# Shaping a nanobody against a proteasome-type protease

A tyrosine on one strand of the target, a putative proteasome-type protease, was the landmark of this site. The starting nanobody rested its first binding loop, CDR1, against that residue, while CDR2 and CDR3 met a mix of polar and nonpolar side chains nearby.

Target sequence: MTYCLAITMDAGLVFASDSRTNAGADQVSTYSKMHTFEVDEDRVFVLLTAGNLATTQAVLARLKRDIEDNVEESLHTVRGMSDAAEYLGRVNREEQEKHGEALTKAGFRADASFIIGGQFAGQEPEIYLVYPQGNFITASSHTRFLQIGESKYGKPILDRIVSHDGDLGDAARCALVSIDSTMRSNVTVGPPIEVIVYERDSLTFEHYLCLEADDTYLTDLKRAWDDNIKAAFRDLPRFDWEAARGSKRRGTEVTVNRRSTRKPSKKTG

Starting nanobody: QLQLVESGGGLVQAGGSMRLSCAASRNIALNEVGWHRQAPGKQRELVAKIENFETDYADSVKGRFTISRDNTKNTVYLQMNSLKVEDTAVYYCAAWNTLWPSAYWGQGTQVTVSS

Modelled complex:
Amino acid sequence: MTYCLAITMDAGLVFASDSRTNAGADQVSTYSKMHTFEVDEDRVFVLLTAGNLATTQAVLARLKRDIEDNVEESLHTVRGMSDAAEYLGRVNREEQEKHGEALTKAGFRADASFIIGGQFAGQEPEIYLVYPQGNFITASSHTRFLQIGESKYGKPILDRIVSHDGDLGDAARCALVSIDSTMRSNVTVGPPIEVIVYERDSLTFEHYLCLEADDTYLTDLKRAWDDNIKAAFRDLPRFDWEAARGSKRRGTEVTVNRRSTRKPSKKTG
Amino acid sequence: QLQLVESGGGLVQAGGSMRLSCAASRNIALNEVGWHRQAPGKQRELVAKIENFETDYADSVKGRFTISRDNTKNTVYLQMNSLKVEDTAVYYCAAWNTLWPSAYWGQGTQVTVSS
Repeated sequence: MTYCLAITMDAGLVFASDSRTNAGADQVSTYSKMHTFEVDEDRVFVLLTAGNLATTQAVLARLKRDIEDNVEESLHTVRGMSDAAEYLGRVNREEQEKHGEALTKAGFRADASFIIGGQFAGQEPEIYLVYPQGNFITASSHTRFLQIGESKYGKPILDRIVSHDGDLGDAARCALVSIDSTMRSNVTVGPPIEVIVYERDSLTFEHYLCLEADDTYLTDLKRAWDDNIKAAFRDLPRFDWEAARGSKRRGTEVTVNRRSTRKPSKKTG
Repeated sequence: QLQLVESGGGLVQAGGSMRLSCAASRNIALNEVGWHRQAPGKQRELVAKIENFETDYADSVKGRFTISRDNTKNTVYLQMNSLKVEDTAVYYCAAWNTLWPSAYWGQGTQVTVSS
């Protein structure tokens, strides 16, 4: 299983991915789900992969071959990020069709999903989610992140923390906490964790991290998050009936005027 | 413009160890980086490569050579242990990716293993 995400900020983009795979029959290994493409001073791309490994590898191989063979349509020749996403979507659908019958007969799903993000010189940095059917969506001012794979456990972190005007360091920490939350609940997602922090208009990848399971920063981040969220939980308001124990609560007191029946509805993306 | 500078080559006795360094003029953390060697009268061959965290080795050096990198220094290393006379070659550092028209190469460093 996989968890990859991308975050769009005013200051640039953040990409993060796990590296664990299950090759069936209890085979567990690691491979990179993060791939980069770059033309000096012209364009950069980050590609995150999820789903069937044979399909994602076939898609990657074709993206590379189209560049090498100088074909009419490639990541080298597309004119903007939306055109890059559309091209990737066609390649994804075509590679699934080539292999889908054989994989279905073997009891495997051929589906693959991608995040592609980056920037062209003179254009805005953008991120796109490319679905198995080849259609795609982009991030918006309302939803500043995209996810592929095991998104359920990490989404609440992103929903609460991500802000368009935060710095890229905060976005990278948020991405790491989001992956950590997923790894705690899903053993199929695991290290190394790869992170790219892309600065707007730089057209280069200056900040790449590969965090192993025993990485000191990752260990300290996990501990700090765990300790602070537990501390925040202990500071929650008490029920009125709890006051009878002689403890005095500080800050927000529970009164008869509190509106405990209001429940926010949250839509998942 | 990417520039690669190898260092650490020289003369060593068989069974000895040596570490080669490849210093890059800019960030290469996301490039494929490799060590190639060319012995006299032979074609240049890939010895080791690293891409992200994934490494690969020629069969002739597996278990003896280790490629690694320090992204904070833009430097890639080749640790060579249990050296054999047949490891004698000029060792080249190379960096590439699929969007580049060709790989960037260092000037090479001579490694000579004496018996």

Every structure here was predicted, and the effect of each change was inferred from those predictions rather than measured. Each mutant was built on the best design so far, the baseline, and compared with it. Residues are numbered sequentially along each chain, not by an antibody scheme.

## CDR1 and the patch around target Y208

Under L30F, the interface was predicted to become weaker. The binder's L30 had nestled against target T36, I196, F205 and Y208, a largely hydrophobic patch. The mutant could not be placed with confidence. Phenylalanine is also hydrophobic, so its larger, rigid ring may have been the difficulty.

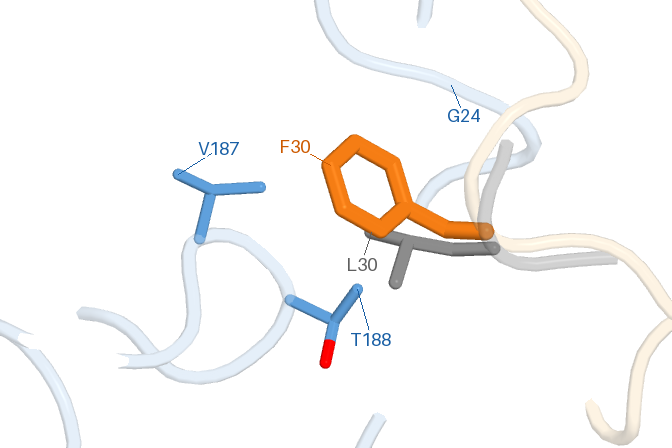
L30F near target G24, V187 and T188, with the old binder laid onto the new pose, the old side chain gray, the new one orange and target residues blue. Each close-up shows one of several predicted models, with close polar atoms joined by dashes; the discussion ignores those that don't recur across predictions.

L30N was expected to weaken the complex as well, and gave no reliable pose. Asparagine is close to leucine in size, but it would have set a polar amide against target I196 and F205, whose side chains offer it no good hydrogen-bond partner.

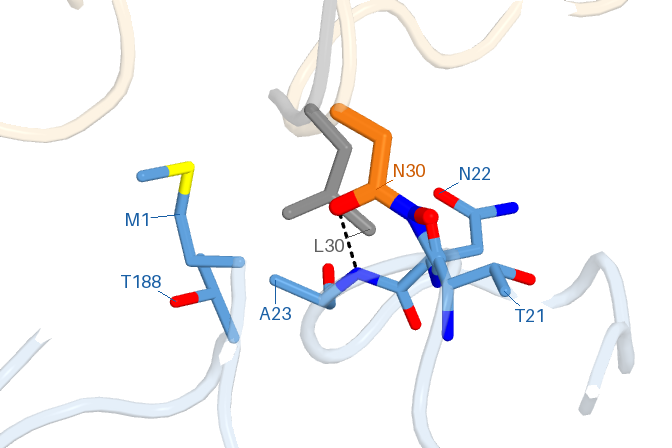
L30N near target M1, T21, N22 and T188, with the old binder overlaid on the new pose.

The binder with L30E was a weaker predicted hit than the baseline. Its position on the target was uncertain, but burying a charge where leucine had packed would probably have been costly.

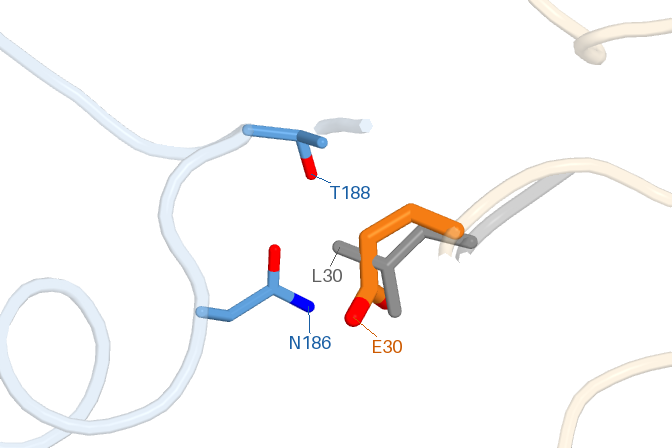
L30E near target N186 and T188, with the old binder overlaid on the new pose.

Carrying L30Q, the binder was impaired in modelled binding, again without a trustworthy pose. Glutamine resembles glutamate but is neutral, which suggested that polarity, even without charge, suited this patch poorly. L30 stayed in the baseline.

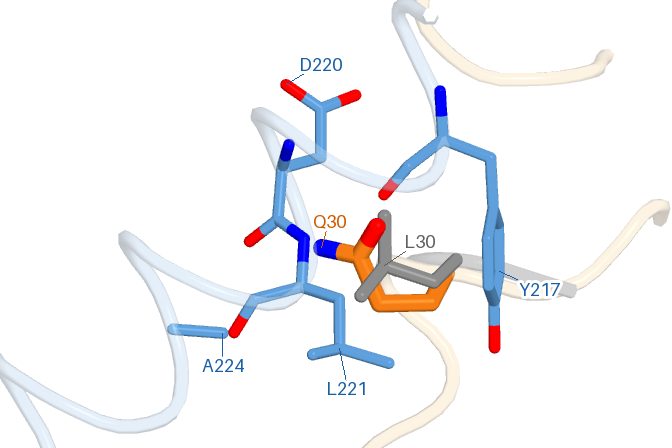
L30Q near target Y217, D220 and L221, with the old binder overlaid on the new pose.

## Packing contacts across CDR2 and CDR1

Once F53L was introduced in CDR2, the predicted interaction weakened. The binder's F53 had touched target S19, T30, Y31, S32, P192, E194 and C210, bridging segments far apart in sequence. The mutant's placement was doubtful, though leucine plausibly offered too little surface to span them.

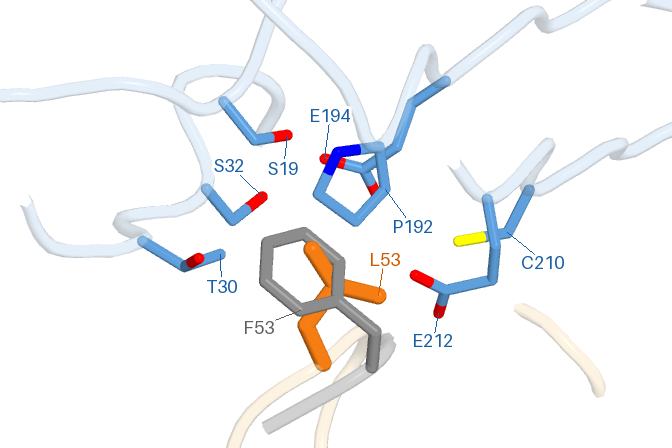
F53L among target S19, T30, S32, P192, E194 and C210.

Swapping in A29V left the nanobody a weaker predicted binder. In CDR1, A29 had held its methyl group against target Y208. No dependable structure emerged with valine, whose extra bulk may have crowded that close approach.

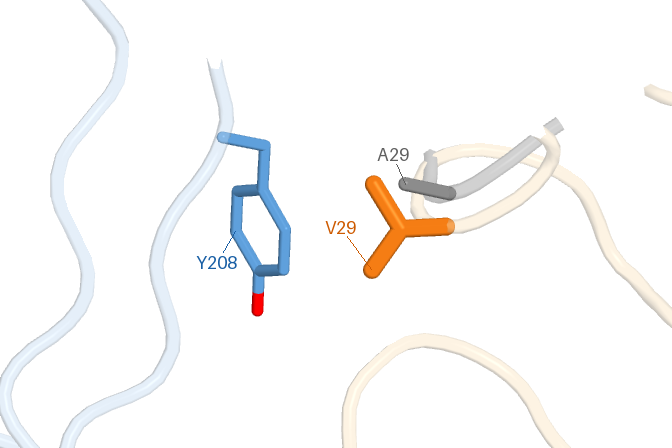
A29V beside target Y208.

Under F53N, the computed interface became weaker and its geometry uncertain. A short, polar amide was probably a poor substitute for the ring's broad packing against target residues such as Y31, P192 and C210.

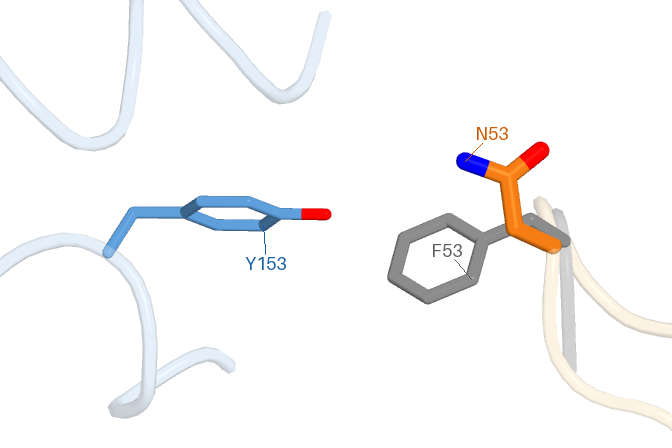
F53N near target Y153, with the old binder overlaid on the new pose.

E54F was expected to weaken the complex. The binder's E54 had leaned on target Y31 and S32 and hydrogen-bonded to the S32 backbone. A hydrophobic ring may have fitted badly on this polar loop, although the pose was too unsure to establish a cause.

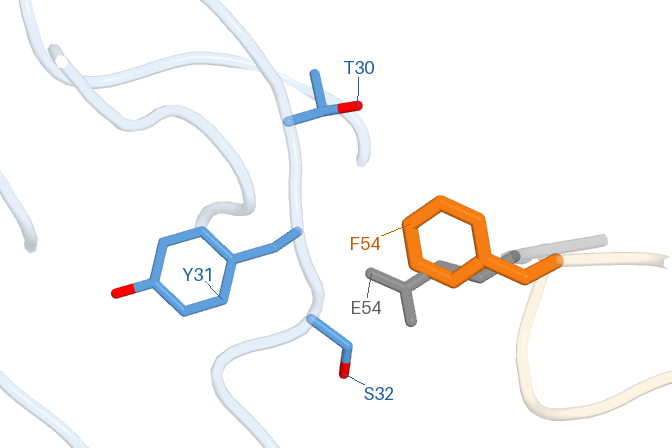
E54F beside target T30, Y31 and S32.

The binder with F53Q was a weaker predicted hit, with no settled placement. Glutamine reaches farther than asparagine but still lacks a broad nonpolar face. Together with the leucine result, this pointed to a preference for an aromatic ring at position 53. The starting design remained the baseline.

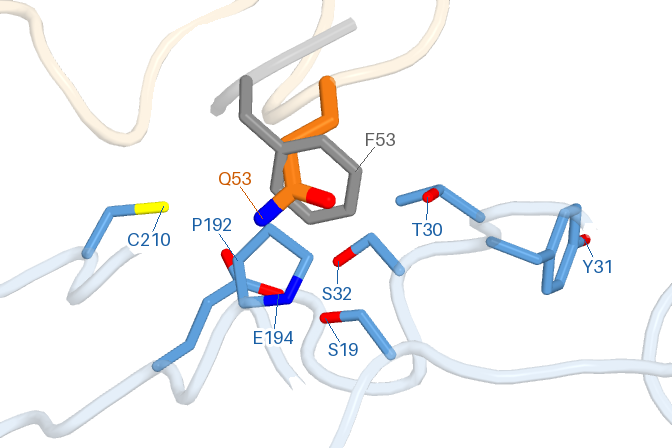
F53Q among target S19, Y31, S32, P192, E194 and C210.

## CDR2 opposite target E194

Carrying N52R, the binder was greatly improved in predicted binding, and it became the baseline. The binder's N52 had hydrogen-bonded to target S32, E194 and the backbone of M34. Arginine kept the bonds to S32 and M34 and met E194 with a salt bridge. Its positively charged tip can donate several hydrogen bonds at once, a likely match for an acid flanked by polar groups.

The whole pose shifted too, so the salt bridge may not have been the only cause. In CDR3, the binder's N97 gained a hydrogen bond to the backbone of target E38. Binder T98 bonded to the backbone of target T36 and traded its packing on target K64 for a hydrogen bond from its own backbone. Meanwhile, binder E54 lost its bond to target S32, and binder L99 left target E38.

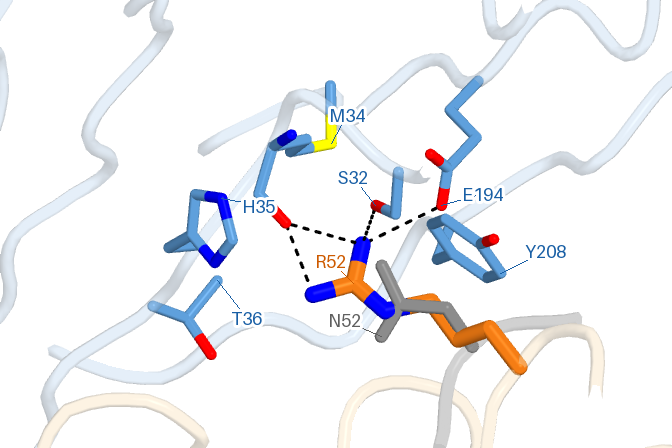
N52R among target S32, M34, E194 and Y208.

## CDR3 along the strand around target T36

Once W100Q was introduced, the modelled interaction strengthened, and the change joined N52R in the baseline. The binder's W100 had lain against target F37, I67 and H76. Glutamine kept the F37 contact, gave up the others and hydrogen-bonded to the backbone of target E38.

Its neighbours rearranged. Binder N97 moved its hydrogen bond from target E38 to T36, while binder T98 released target K64, settled against H35 and paired backbone to backbone with T36. Binder R26 lost a salt bridge to target D40. A closer fit along the strand apparently outweighed these losses and tryptophan's larger surface.

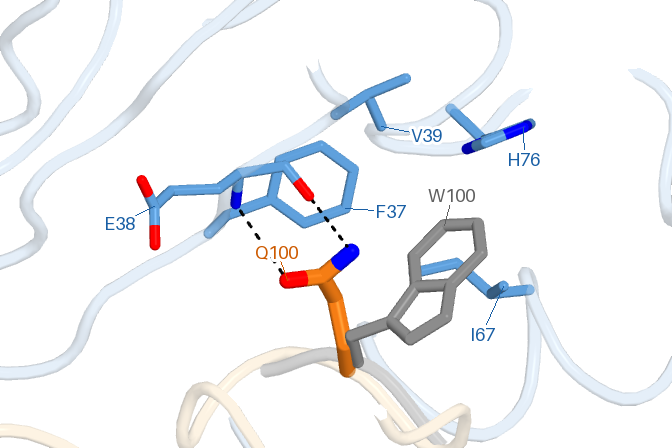
W100Q among target F37, E38, I67 and H76.

Swapping in N97L left the nanobody a far weaker predicted binder. The binder's N97 had hydrogen-bonded to target T36 and packed against T36 and F37. Leucine, whose side chain cannot make that bond, lay instead against the target's acidic E38 and D40. Other contacts were reshuffled, with binder T98 leaving target H35 and binder F53 leaving target Y31. A polar group at position 97 seemed to help align the loop.

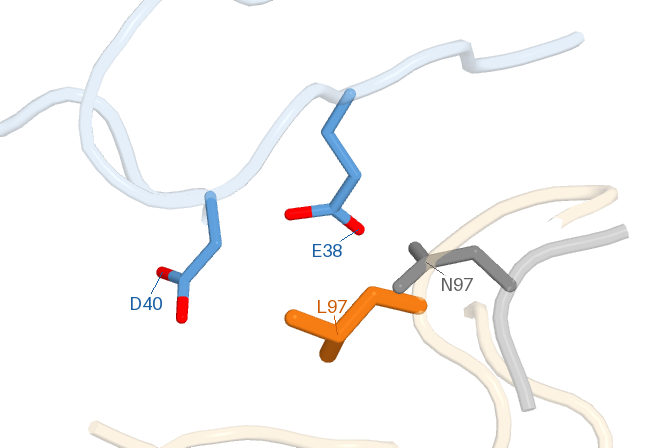
N97L near target E38 and D40, with the old binder overlaid on the new pose.

Under T98Q, the predicted interface became much weaker. Like threonine, glutamine touched target H35 and bonded to the T36 backbone, and it even added a bond to the T36 side chain. However, the backbone-to-backbone pairing disappeared, as did binder N97's packing on target T36. The longer side chain may have disturbed the loop's seating, but these modest differences did not explain so large a drop.

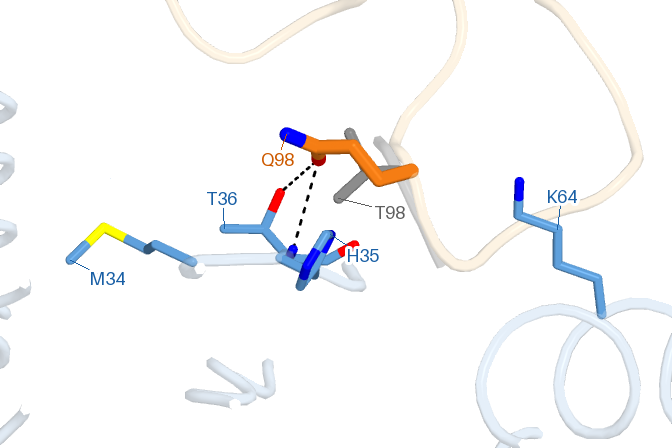
T98Q among target M34, H35, T36 and K64.

T98Y was expected to weaken the complex sharply. Tyrosine lost threonine's contacts with target H35 and T36 and rested on the target's helical K64. Binder L99 picked up packing on target E38, V39 and I67, but binder N97 lost its bond to target T36, and binder R26 its salt bridge to target E38. Both replacements at position 98 suggested that a compact residue sat best against the strand, and T98 was retained.

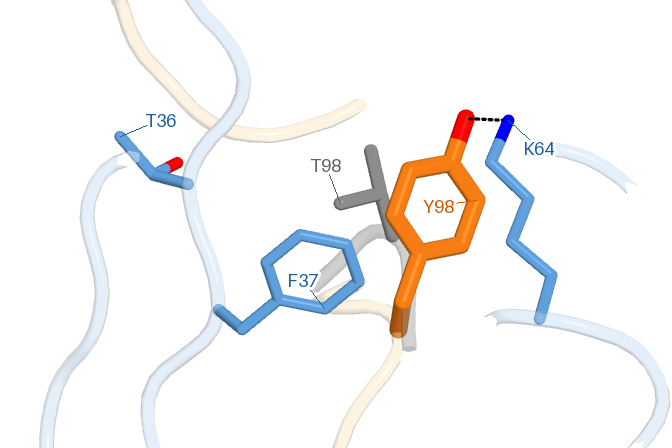
T98Y near target T36, F37 and K64, with the old binder overlaid on the new pose.

## CDR1 and CDR3 beside target F205

The binder with L30V was a stronger predicted hit and became the baseline, keeping N52R and W100Q. In the preceding pose, the binder's L30 had touched target T36, F205 and Y208 but no longer I196. Valine kept those partners and regained I196. Elsewhere, binder N27 bonded to the backbone of target E206, and target D40 gained a salt bridge from binder R26 and a hydrogen bond from the backbone of binder L2.

A shorter hydrophobic side chain may have let CDR1 sit closer. That reading fitted the poor showing of bulky and polar residues here, although those were tried on the starting design.

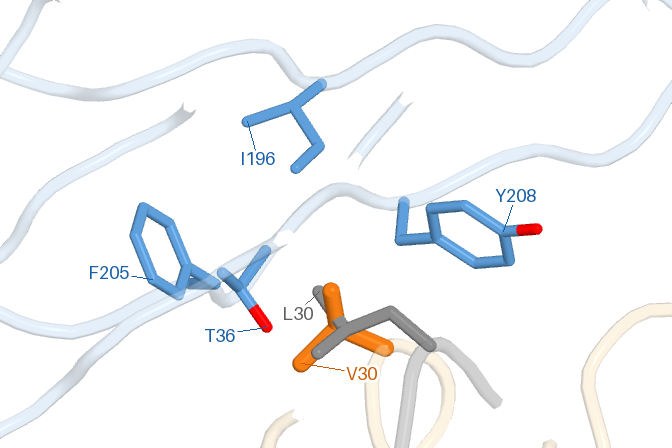
L30V among target T36, I196, F205 and Y208.

Carrying N97H, the binder was essentially unchanged in predicted binding, so the baseline kept N97. Histidine preserved the hydrogen bond to target T36 and the packing on T36 and F37, and it added a bond to E38 and packing on E38 and F205. Losses elsewhere may have cancelled those gains: binder L2 and N27 gave up their bonds to target D40 and E206, and binder V30 slipped off target I196. Set beside the leucine result, this supported a role for hydrogen bonding at position 97.

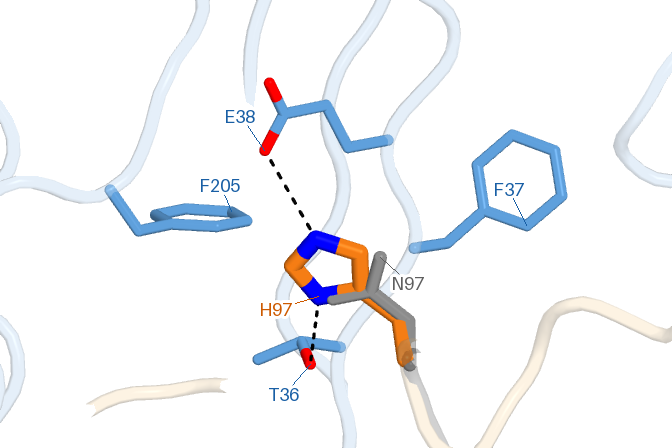
N97H among target T36, F37, E38 and F205.

## CDR2 at target S32 and M34

Once R52G was introduced, the computed interaction weakened drastically, and the change was not kept. The binder's R52 had bonded to target S32 and the M34 backbone, packed against S32 and Y208, and paired its charge with E194. The mutant had no credible pose, presumably because glycine removed the side chain behind those contacts and may also have loosened the loop.

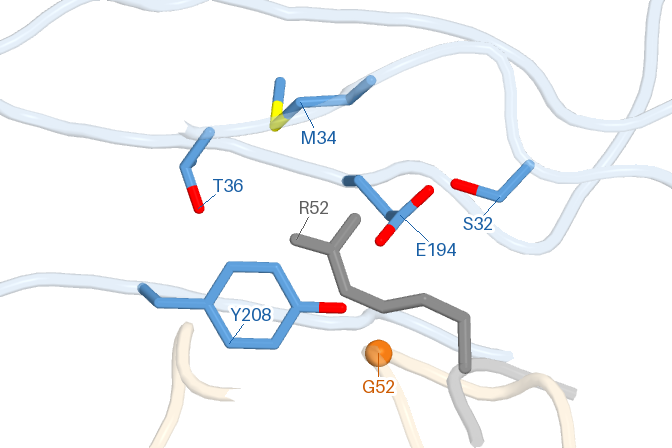
R52G among target S32, M34, T36, E194 and Y208.

## The interface as a whole

The best design carried L30V, N52R and W100Q. It was predicted to bind far better than the start, with a confidently modelled interface.

Final nanobody: QLQLVESGGGLVQAGGSMRLSCAASRNIAVNEVGWHRQAPGKQRELVAKIERFETDYADSVKGRFTISRDNTKNTVYLQMNSLKVEDTAVYYCAAWNTLQPSAYWGQGTQVTVSS

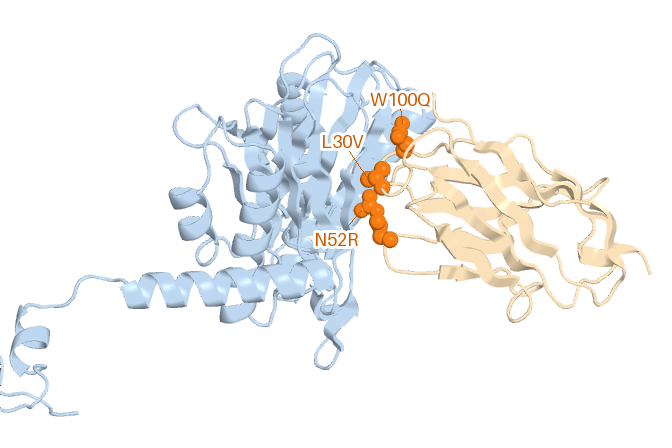
The final complex, with the target pale blue, the binder pale orange and the side chains that differ from the start as orange spheres.

The predictions favored a binder anchored through CDR2, with arginine at position 52 facing target E194 and phenylalanine at 53 spanning the surface around target Y31 and P192. They disfavored glycine at 52, smaller or polar residues at 53, and phenylalanine at 54. In CDR1, they preferred small nonpolar side chains against target Y208: alanine rather than valine at 29, and valine at 30, where aromatic, polar and acidic replacements all fared poorly.

For CDR3, the predictions favored hydrogen bonding along the target strand from H35 to E38. That meant asparagine or histidine at binder position 97, compact threonine at 98, and glutamine over tryptophan at 100. Leucine at 97 and larger side chains at 98 were the changes to avoid there, since each carried a heavy predicted cost even while making new contacts.